# Minibinder substitutions against Ancylomarina ClpS

Target, the ATP-dependent Clp protease adaptor ClpS from Ancylomarina: MKDPEHVLCLHNDNIHSFDYVVETLMEVCGHTSDQAEQCAYLTHYKGKSEVKVGRLSDLSVLQKQLENRGLTISVETNKTAY

Starting design, a 76-residue minibinder: INIPKTKAYYARFLRNTLRKLRAIPYDSPALREAIRLAEELLAKAEAVPGPDQRVPAIDDQDIIDYLEAYDAVERE

In silico complex, binder last:
Amino acid sequence: MKDPEHVLCLHNDNIHSFDYVVETLMEVCGHTSDQAEQCAYLTHYKGKSEVKVGRLSDLSVLQKQLENRGLTISVETNKTAY
Amino acid sequence: INIPKTKAYYARFLRNTLRKLRAIPYDSPALREAIRLAEELLAKAEAVPGPDQRVPAIDDQDIIDYLEAYDAVERE
């Protein structure tokens, strides 16, 4: 069985500033400022956003790095895998 | 997330989103609506003179409406 694709999701909080979230996504996930801003707005207004798609092992590294910076993160199976 | 509701943040976001929308090589009703909403909101933000001044003409529902229009473009 091949490892299914997973999705790294950022969840909204009422703690962090927009600039902090944007800069953190750029630093950890390699987002351009445009990508990070879009993710932050989606997260704020819709509760969560899909930040990156990849293998569970790769996304788990990013999850720990983002959680160490205080962000609320989940890694979820890509729904199309069913 | 604490997002300041000021000219600087709205204008930056809306200019970036318009750049992305205008780069899409096809035309659709969803794309036209997303661009229209973003242009309208950008004009409201730019009418305010200072970057740290709030933009009362834009409310949270305006941003939500735009994000829904943007999602419709991506699902197409």

Binder Ile1 sat in a pocket lined by target Phe18, Val21, Ala40 and Thr43. Binder helix 1 faced the target's acidic Asp19, Asp34 and Glu37 and the ring of Tyr41, while helix 3 covered target Tyr45 and Lys46.

All structures and binding outcomes here were predicted from modelled interfaces, not measured. Each mutant was made from, and compared with, the working design, meaning the best design up to that point.

## Mutant 1: Asn2→Met, Arg12→Met, Glu68→Tyr

Binder Asn2 made backbone hydrogen bonds with target His16 and Phe18, while binder Arg12 and Glu68 formed salt bridges with target Glu37 and Lys46, respectively. Applied to the working design, these substitutions were predicted to disfavor binding. No reliable pose emerged. Lost charge pairing was a plausible cause, though no substitution was isolated.

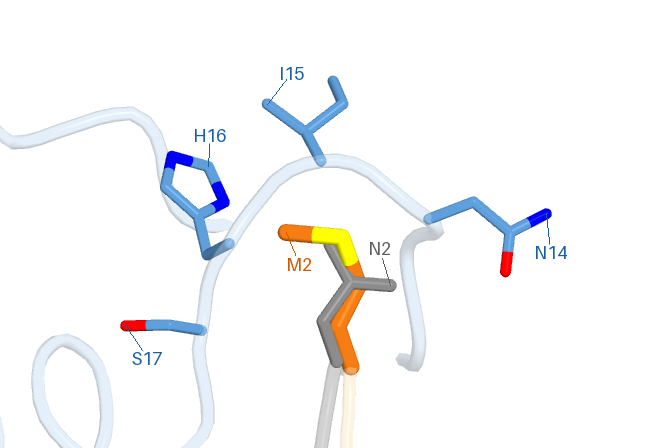
Asn2→Met near target Ile15 and His16, with the old side chain gray, the new one orange and target residues blue. Each close-up shows one of several predicted models, with close polar atoms joined by dashes; only those that persist from model to model count as bonds in the text.

## Mutant 2: Tyr9→Gln, Tyr10→Asn

Binder Tyr9 lay against target Phe18 and Asp19 and hydrogen-bonded to the latter; binder Tyr10 only grazed target Tyr41. With both swapped, the design ended up a much weaker predicted binder. It could not be placed with confidence, but smaller amides probably could not replace the aromatic surface.

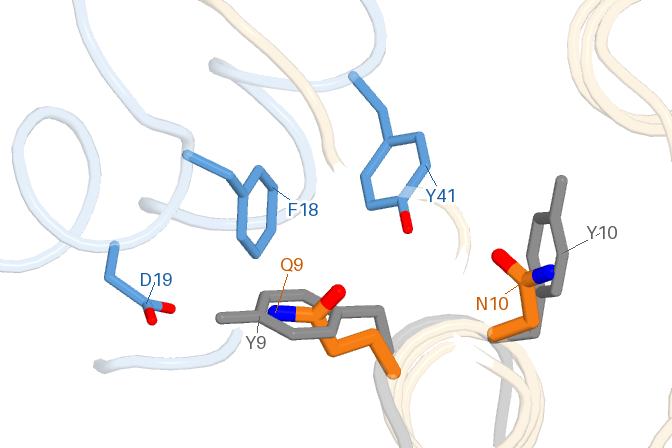
Tyr9→Gln and Tyr10→Asn laid onto the earlier design's pose, beside target Phe18, Asp19 and Tyr41.

## Mutant 3: Ile3→Met, Asp71→Glu

Binder Ile3 nestled among target Phe18, Tyr41 and His44, and binder Asp71 paired with target Lys46. For this variant, binding was expected to be stronger than the working design's, and both substitutions were carried forward.

Met3 kept the same partners, while Glu71 traded the salt bridge for packing against target Leu42. Binder Ile1, Pro4 and Phe13 gained packing with target His44, Phe18 and Gln38, respectively. Flexible methionine may have fitted better between the rings, or the longer glutamate may have helped seat helix 3.

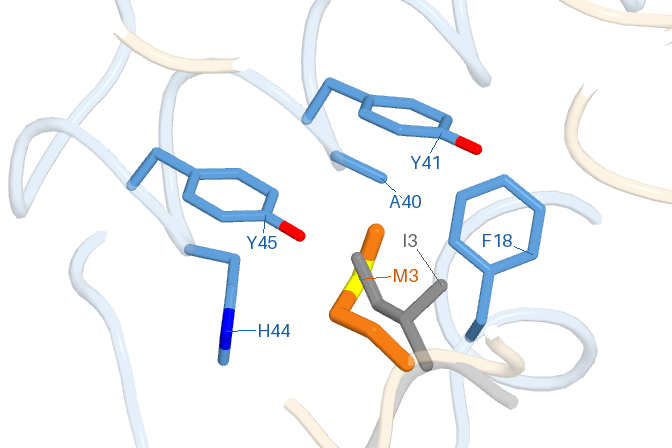
Ile3→Met among target Phe18, Tyr41 and His44.

## Mutant 4: Arg12→Phe

Binder Arg12 formed a salt bridge with target Glu37. Applied alone, Arg12→Phe was predicted to disfavor binding strongly. There was no dependable pose, but this single change suggested that the acidic patch needed a long, positive partner, a role a neutral ring could not fill.

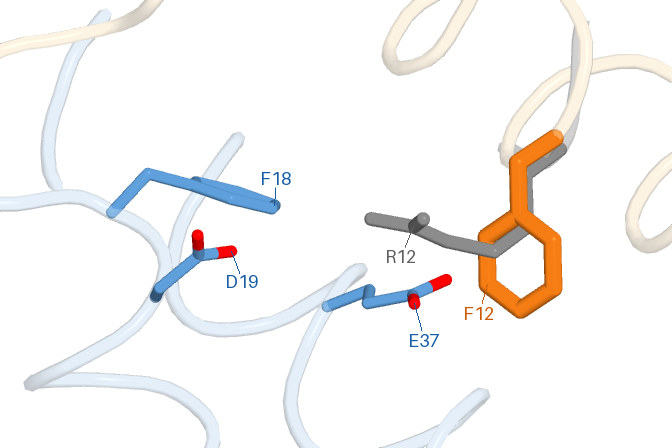
Arg12→Phe with target Phe18, Asp19 and Glu37.

## Mutant 5: Asn2→Lys, Ile63→Val

Binder Asn2 held target His16 and Phe18 through its backbone, and binder Ile63 touched target Tyr45. With these swaps, the mutant was predicted to bind much like the working design and was not kept.

Lys2 preserved the backbone bonds and leaned on target Ile15 and His16, while Val63 met target Tyr41 and Tyr45. The pair was probably tolerated because position 2 worked through its main chain and position 63 stayed hydrophobic.

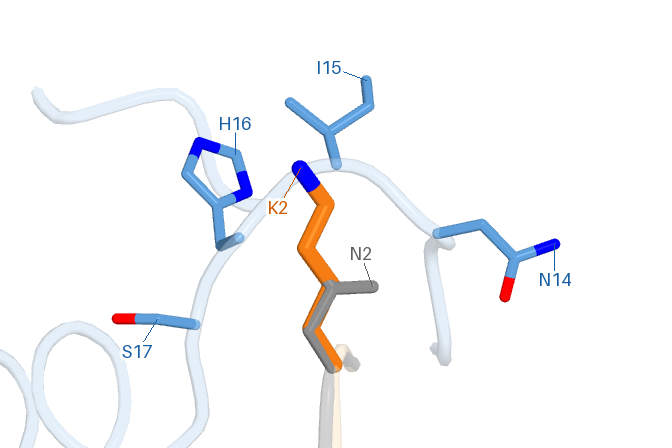
Asn2→Lys beside target Asn14, Ile15, His16 and Ser17.

## Mutant 6: Phe13→Met, Ile63→Lys, Tyr70→Asp

Binder Phe13 rested on target Gln38 and Tyr41, Ile63 on target Tyr45, and Tyr70 on target Gln38. For this variant, expected binding was far weaker than the working design's. The pose was uncertain. Removing rings and putting charges at packing positions may both have contributed, since burying a charge costs it its surrounding water.

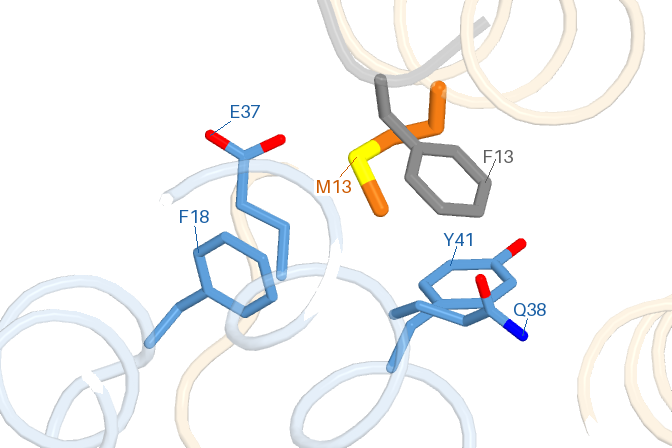
Phe13→Met near target Phe18, Glu37, Gln38 and Tyr41.

## Mutant 7: Leu67→Val, Glu68→Phe, Glu71→Asn

Binder Leu67 contacted target Tyr41, Leu42 and Tyr45; binder Glu68 paired with target Lys46, and Glu71 touched target Leu42. Together, the substitutions heavily disfavored predicted binding, leaving no trustworthy pose. Valine may have been too short for the hydrophobic patch, and helix 3 also gave up acidic groups near target Lys46.

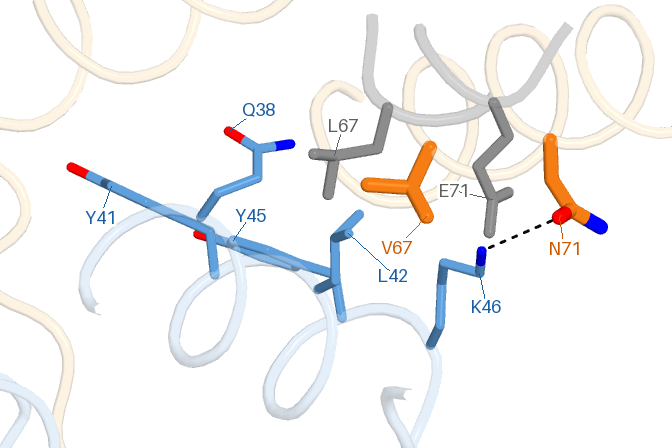
Leu67→Val and Glu71→Asn opposite target Tyr41, Leu42, Tyr45 and Lys46.

## Mutant 8: Arg12→Ile, Leu67→Tyr

Binder Arg12 paired with target Glu37, and binder Leu67 sat among target Tyr41, Leu42 and Tyr45. Swapping both gave a much weaker predicted binder with no settled pose. Given mutant 4, losing arginine might have been enough, so whether tyrosine also crowded the patch remained open.

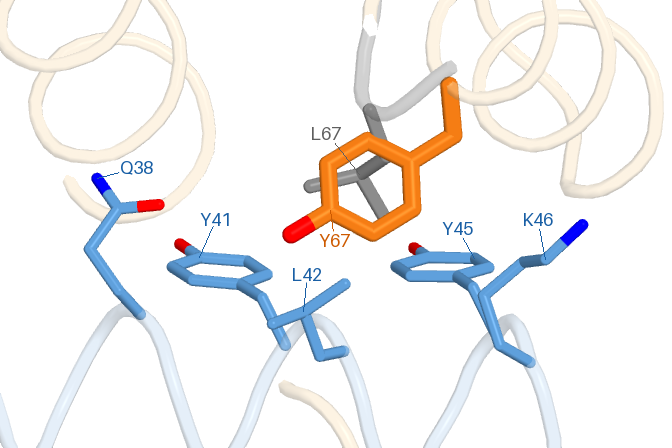
Leu67→Tyr facing target Tyr41, Leu42 and Tyr45.

## Mutant 9: Asn2→Ile, Pro4→Ala, Arg12→Val

Binder Asn2 bonded to the backbone of target His16 and Phe18, Pro4 touched target Phe18, and Arg12 paired with target Glu37. This variant was expected to bind far more weakly than the working design. Its contacts could not be read reliably. The missing arginine was again a suspect, and removing proline may have loosened the loop.

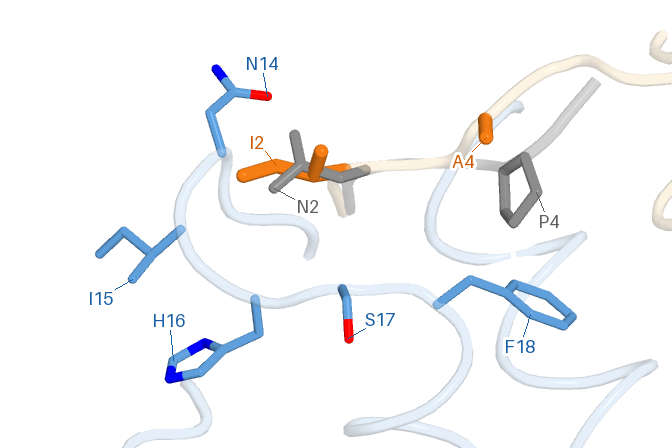
Asn2→Ile and Pro4→Ala alongside target Asn14 through Phe18.

## Mutant 10: Ile1→Val

Binder Ile1 hydrogen-bonded through its backbone to target Asn12, Asp13 and His44, and packed against target Phe18, Val21, Ala40, Thr43 and His44. Applied to the working design, Ile1→Val was roughly neutral for predicted binding and was not kept.

Val1 retained the hydrogen bonds but packed only against target Phe18 and His44. Filling the pocket completely therefore seemed unnecessary while the backbone stayed anchored.

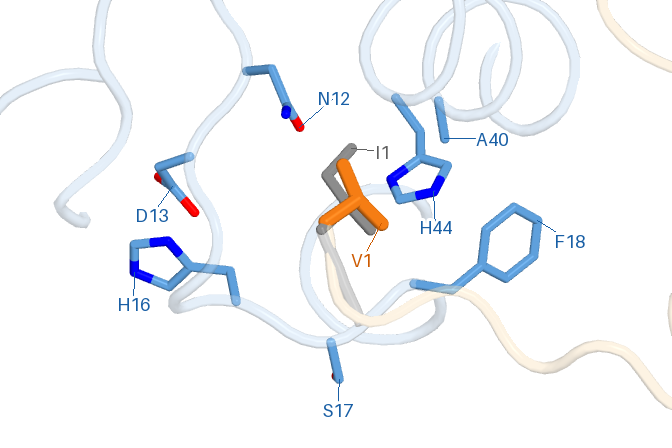
Ile1→Val among target Asn12, Asp13, Phe18 and His44.

## Mutant 11: Ile1→Val, Tyr9→Phe

Binder Ile1 occupied the pocket, while binder Tyr9 touched target Phe18 and hydrogen-bonded to target Asp19. With both swaps, the design ended up a weaker predicted binder.

Val1 behaved as before. Phe9 lay against target Phe18 and Tyr41 but lost target Asp19. Binder Pro4 left target Phe18, and binder Asn16 let go of target Asp34, which binder Lys20 now touched. Since Val1 alone was neutral, the missing tyrosine hydroxyl was the likely cause.

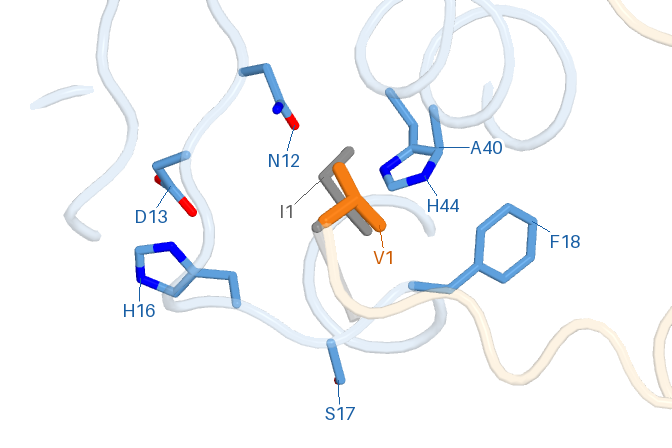
Ile1→Val with target Asp13, Phe18, Ala40 and His44.

## Mutant 12: Ile1→Val, Tyr9→Ile

Binder Ile1 again started in the pocket, with binder Tyr9 spanning target Phe18 and Asp19. For this variant, expected binding fell far below the working design's, and no convincing pose was found. The drop exceeded that with phenylalanine on the same Val1 background, suggesting that the ring mattered as well as the hydroxyl.

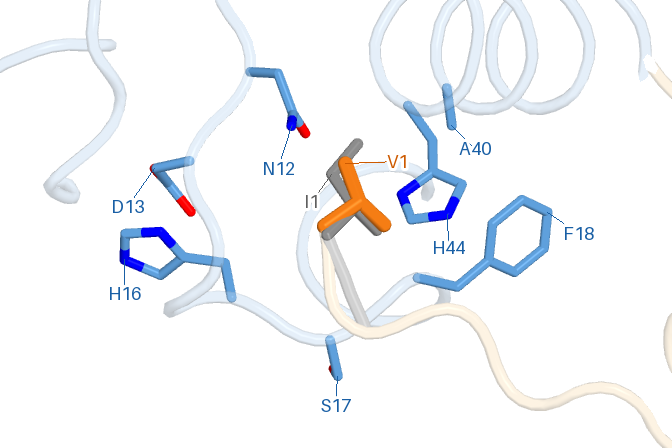
Ile1→Val near target Asn12, His16, Phe18 and His44.

## Mutant 13: Ile1→Leu, Ile63→Arg

Binder Ile1 filled the pocket beside target Phe18, and binder Ile63 leaned on target Tyr45. Applied together, the substitutions were predicted to disfavor binding sharply. The pose was unresolved. A large charged residue may have suited the aromatic patch poorly, though leucine's different branching could also have contributed.

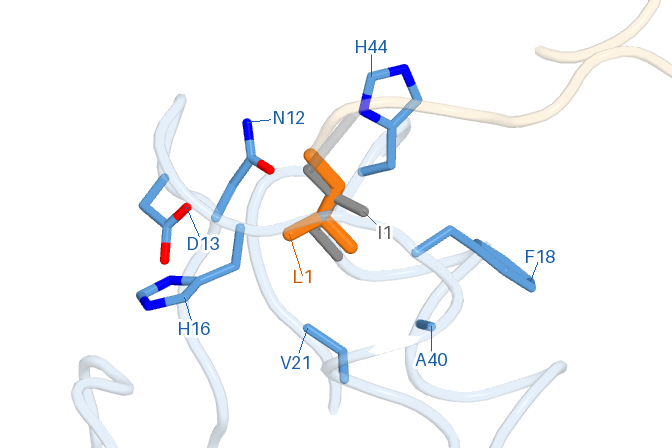
Ile1→Leu among target Phe18, Val21, Ala40 and His44.

## Mutant 14: Ile1→Leu, Tyr9→Asn, Ile63→Val

Binder Ile1 and Tyr9 both touched target Phe18, Tyr9 also bonded to target Asp19, and Ile63 met target Tyr45. These swaps yielded a weaker predicted binder.

Leu1 kept its backbone bonds, but both it and binder Pro4 lost target Phe18, and Asn9 merely brushed target Tyr41. New contacts from binder Met3 and Tyr10 to target Tyr45 apparently did not make up for those losses. Because Leu1 still allowed a pose here, Arg63 probably contributed to the larger drop in mutant 13.

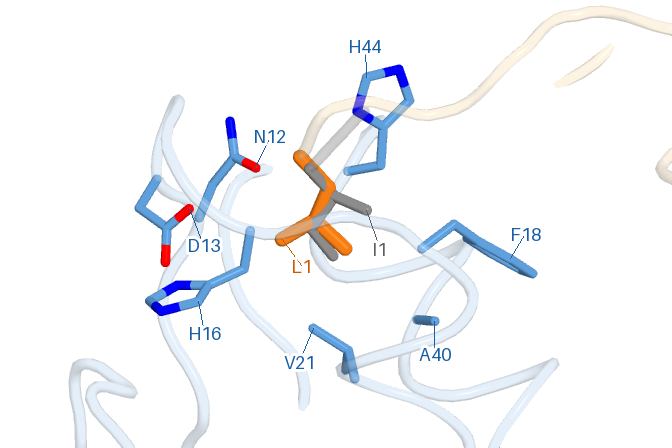
Ile1→Leu with target Asn12, Asp13, Phe18 and Val21.

## Mutant 15: Asn16→Ser, Ile63→Met, Glu68→Asp

Binder Asn16 touched and hydrogen-bonded to target Asp34, Ile63 contacted target Tyr45, and Glu68 paired with target Lys46. This variant was expected to bind more strongly than the working design, still mutant 3, and replaced it.

Ser16 and Asp68 kept their polar links with shorter side chains, while Met63 reached target Tyr41 and Tyr45. Binder Tyr9 gained a backbone hydrogen bond to target Tyr41, and binder Tyr10 packed against that ring and hydrogen-bonded to target Tyr45. Closer seating around these tyrosines may explain the gain, but no single substitution could be credited.

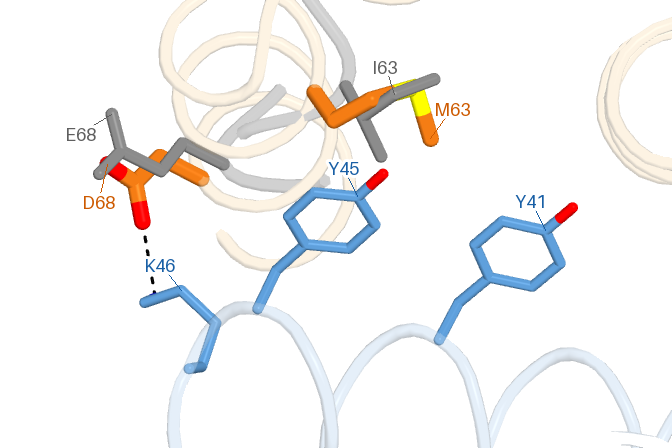
Ile63→Met and Glu68→Asp facing target Tyr41, Tyr45 and Lys46.

## Mutant 16: Ser16→His, Glu71→Asp

Binder Ser16 hydrogen-bonded to target Asp34; binder Glu71 touched target Leu42 and by now also paired with target Lys46. Applied to the working design, the pair left predicted binding about the same and was not kept.

His16 bonded to and packed against target Asp34, while Asp71 had no stable partner. Binder Tyr10, Phe13 and Tyr70 lost packing with target Tyr41, Glu37 and Gln38, respectively. The contacts did not explain why these losses cost so little.

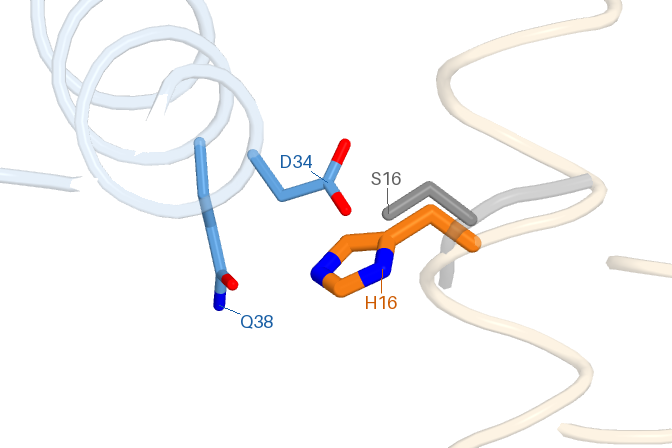
Ser16→His near target Asp34 and Gln38.

## Mutant 17: Thr17→Asn

Binder Thr17, in helix 1, scarcely reached target Gln38. With asparagine swapped in, the design ended up a much stronger predicted binder and became the working design.

Asn17 hydrogen-bonded to target Gln38, although binder Phe13 lost its contact with target Glu37. The gain belonged to this one substitution, probably because the longer side chain brought an amide within bonding distance of the glutamine.

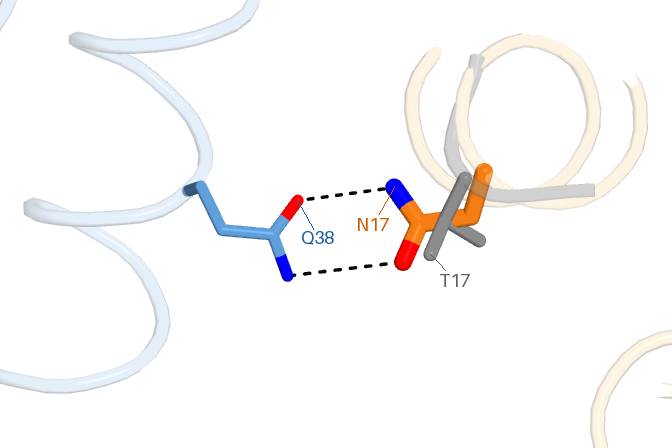
Thr17→Asn beside target Gln38.

## Mutant 18: Asn2→Lys, Lys5→Ile, Met63→Val

Binder Asn2 bonded to the backbone of target His16 and Phe18, Lys5 skimmed target His44 and Tyr45, and Met63 spanned target Tyr41 and Tyr45. For this variant, expected binding was far weaker than the working design's.

Lys2 kept its backbone bonds and added contacts with target Ile15 and His16. Ile5 found no steady partner, Val63 retained only target Tyr45, and the contacts that binder Tyr9 and Tyr10 had gained in mutant 15 disappeared. Lys2 and Val63 had been tolerated in mutant 5, so the likely cause was losing methionine's reach in this newer interface, replacing Lys5, or both.

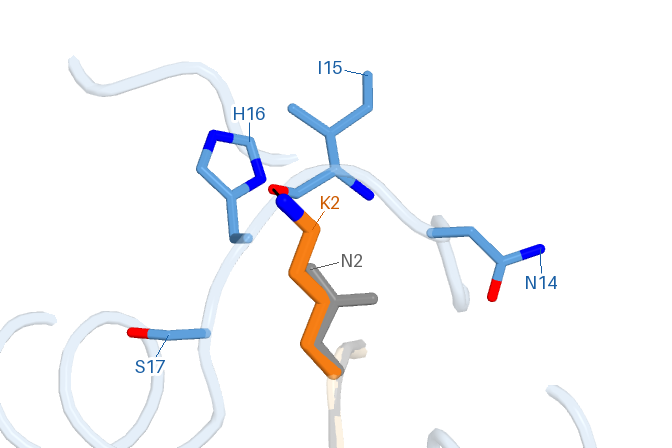
Asn2→Lys next to target Ile15, His16 and Ser17.

## Ile3→Met, Asn16→Ser, Thr17→Asn, Ile63→Met, Glu68→Asp and Asp71→Glu combined

Mutant 17, which inherited the substitutions of mutants 3 and 15, was best overall. Its interface was confidently modelled, and its predicted binding was far stronger than the starting design's.

Final sequence: INMPKTKAYYARFLRSNLRKLRAIPYDSPALREAIRLAEELLAKAEAVPGPDQRVPAIDDQDMIDYLDAYEAVERE

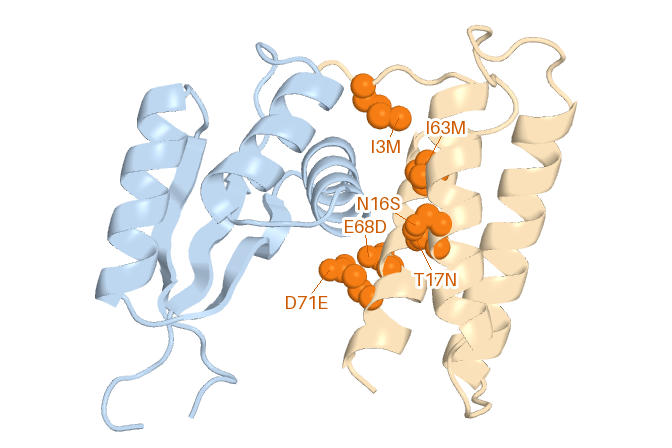
The final complex, with the target pale blue, the binder pale orange and side chains that differ from the start as orange spheres.

## What ClpS wanted from a binder

In the binder's N-terminal loop, the predictions favored isoleucine or valine at position 1, with the backbone of residues 1 and 2 hydrogen-bonded to the target. Binder Met3 and Pro4 supplied hydrophobic cover for target Phe18.

Along helix 1, they favored Tyr9, offering a ring to target Phe18 and a hydroxyl to target Asp19, positive Arg12 opposite target Glu37, and the amide of Asn17 for target Gln38. Binder Tyr10 and Phe13 provided rings against target Tyr41, while a hydrogen-bond donor at binder position 16 joined Arg19 in engaging target Asp34.

On helix 3, they favored hydrophobic Met63 and Leu67 over the patch formed by target Tyr41, Leu42 and Tyr45, with an acidic residue at position 68 for target Lys46. That evidence came only from combined substitutions.

The predictions argued against hydrophobic replacements for binder Arg12 and against removing the ring or hydroxyl of binder Tyr9. Less conclusively, they disfavored leucine at position 1, a positive charge at position 63, and loss of the acidic residues facing target Lys46.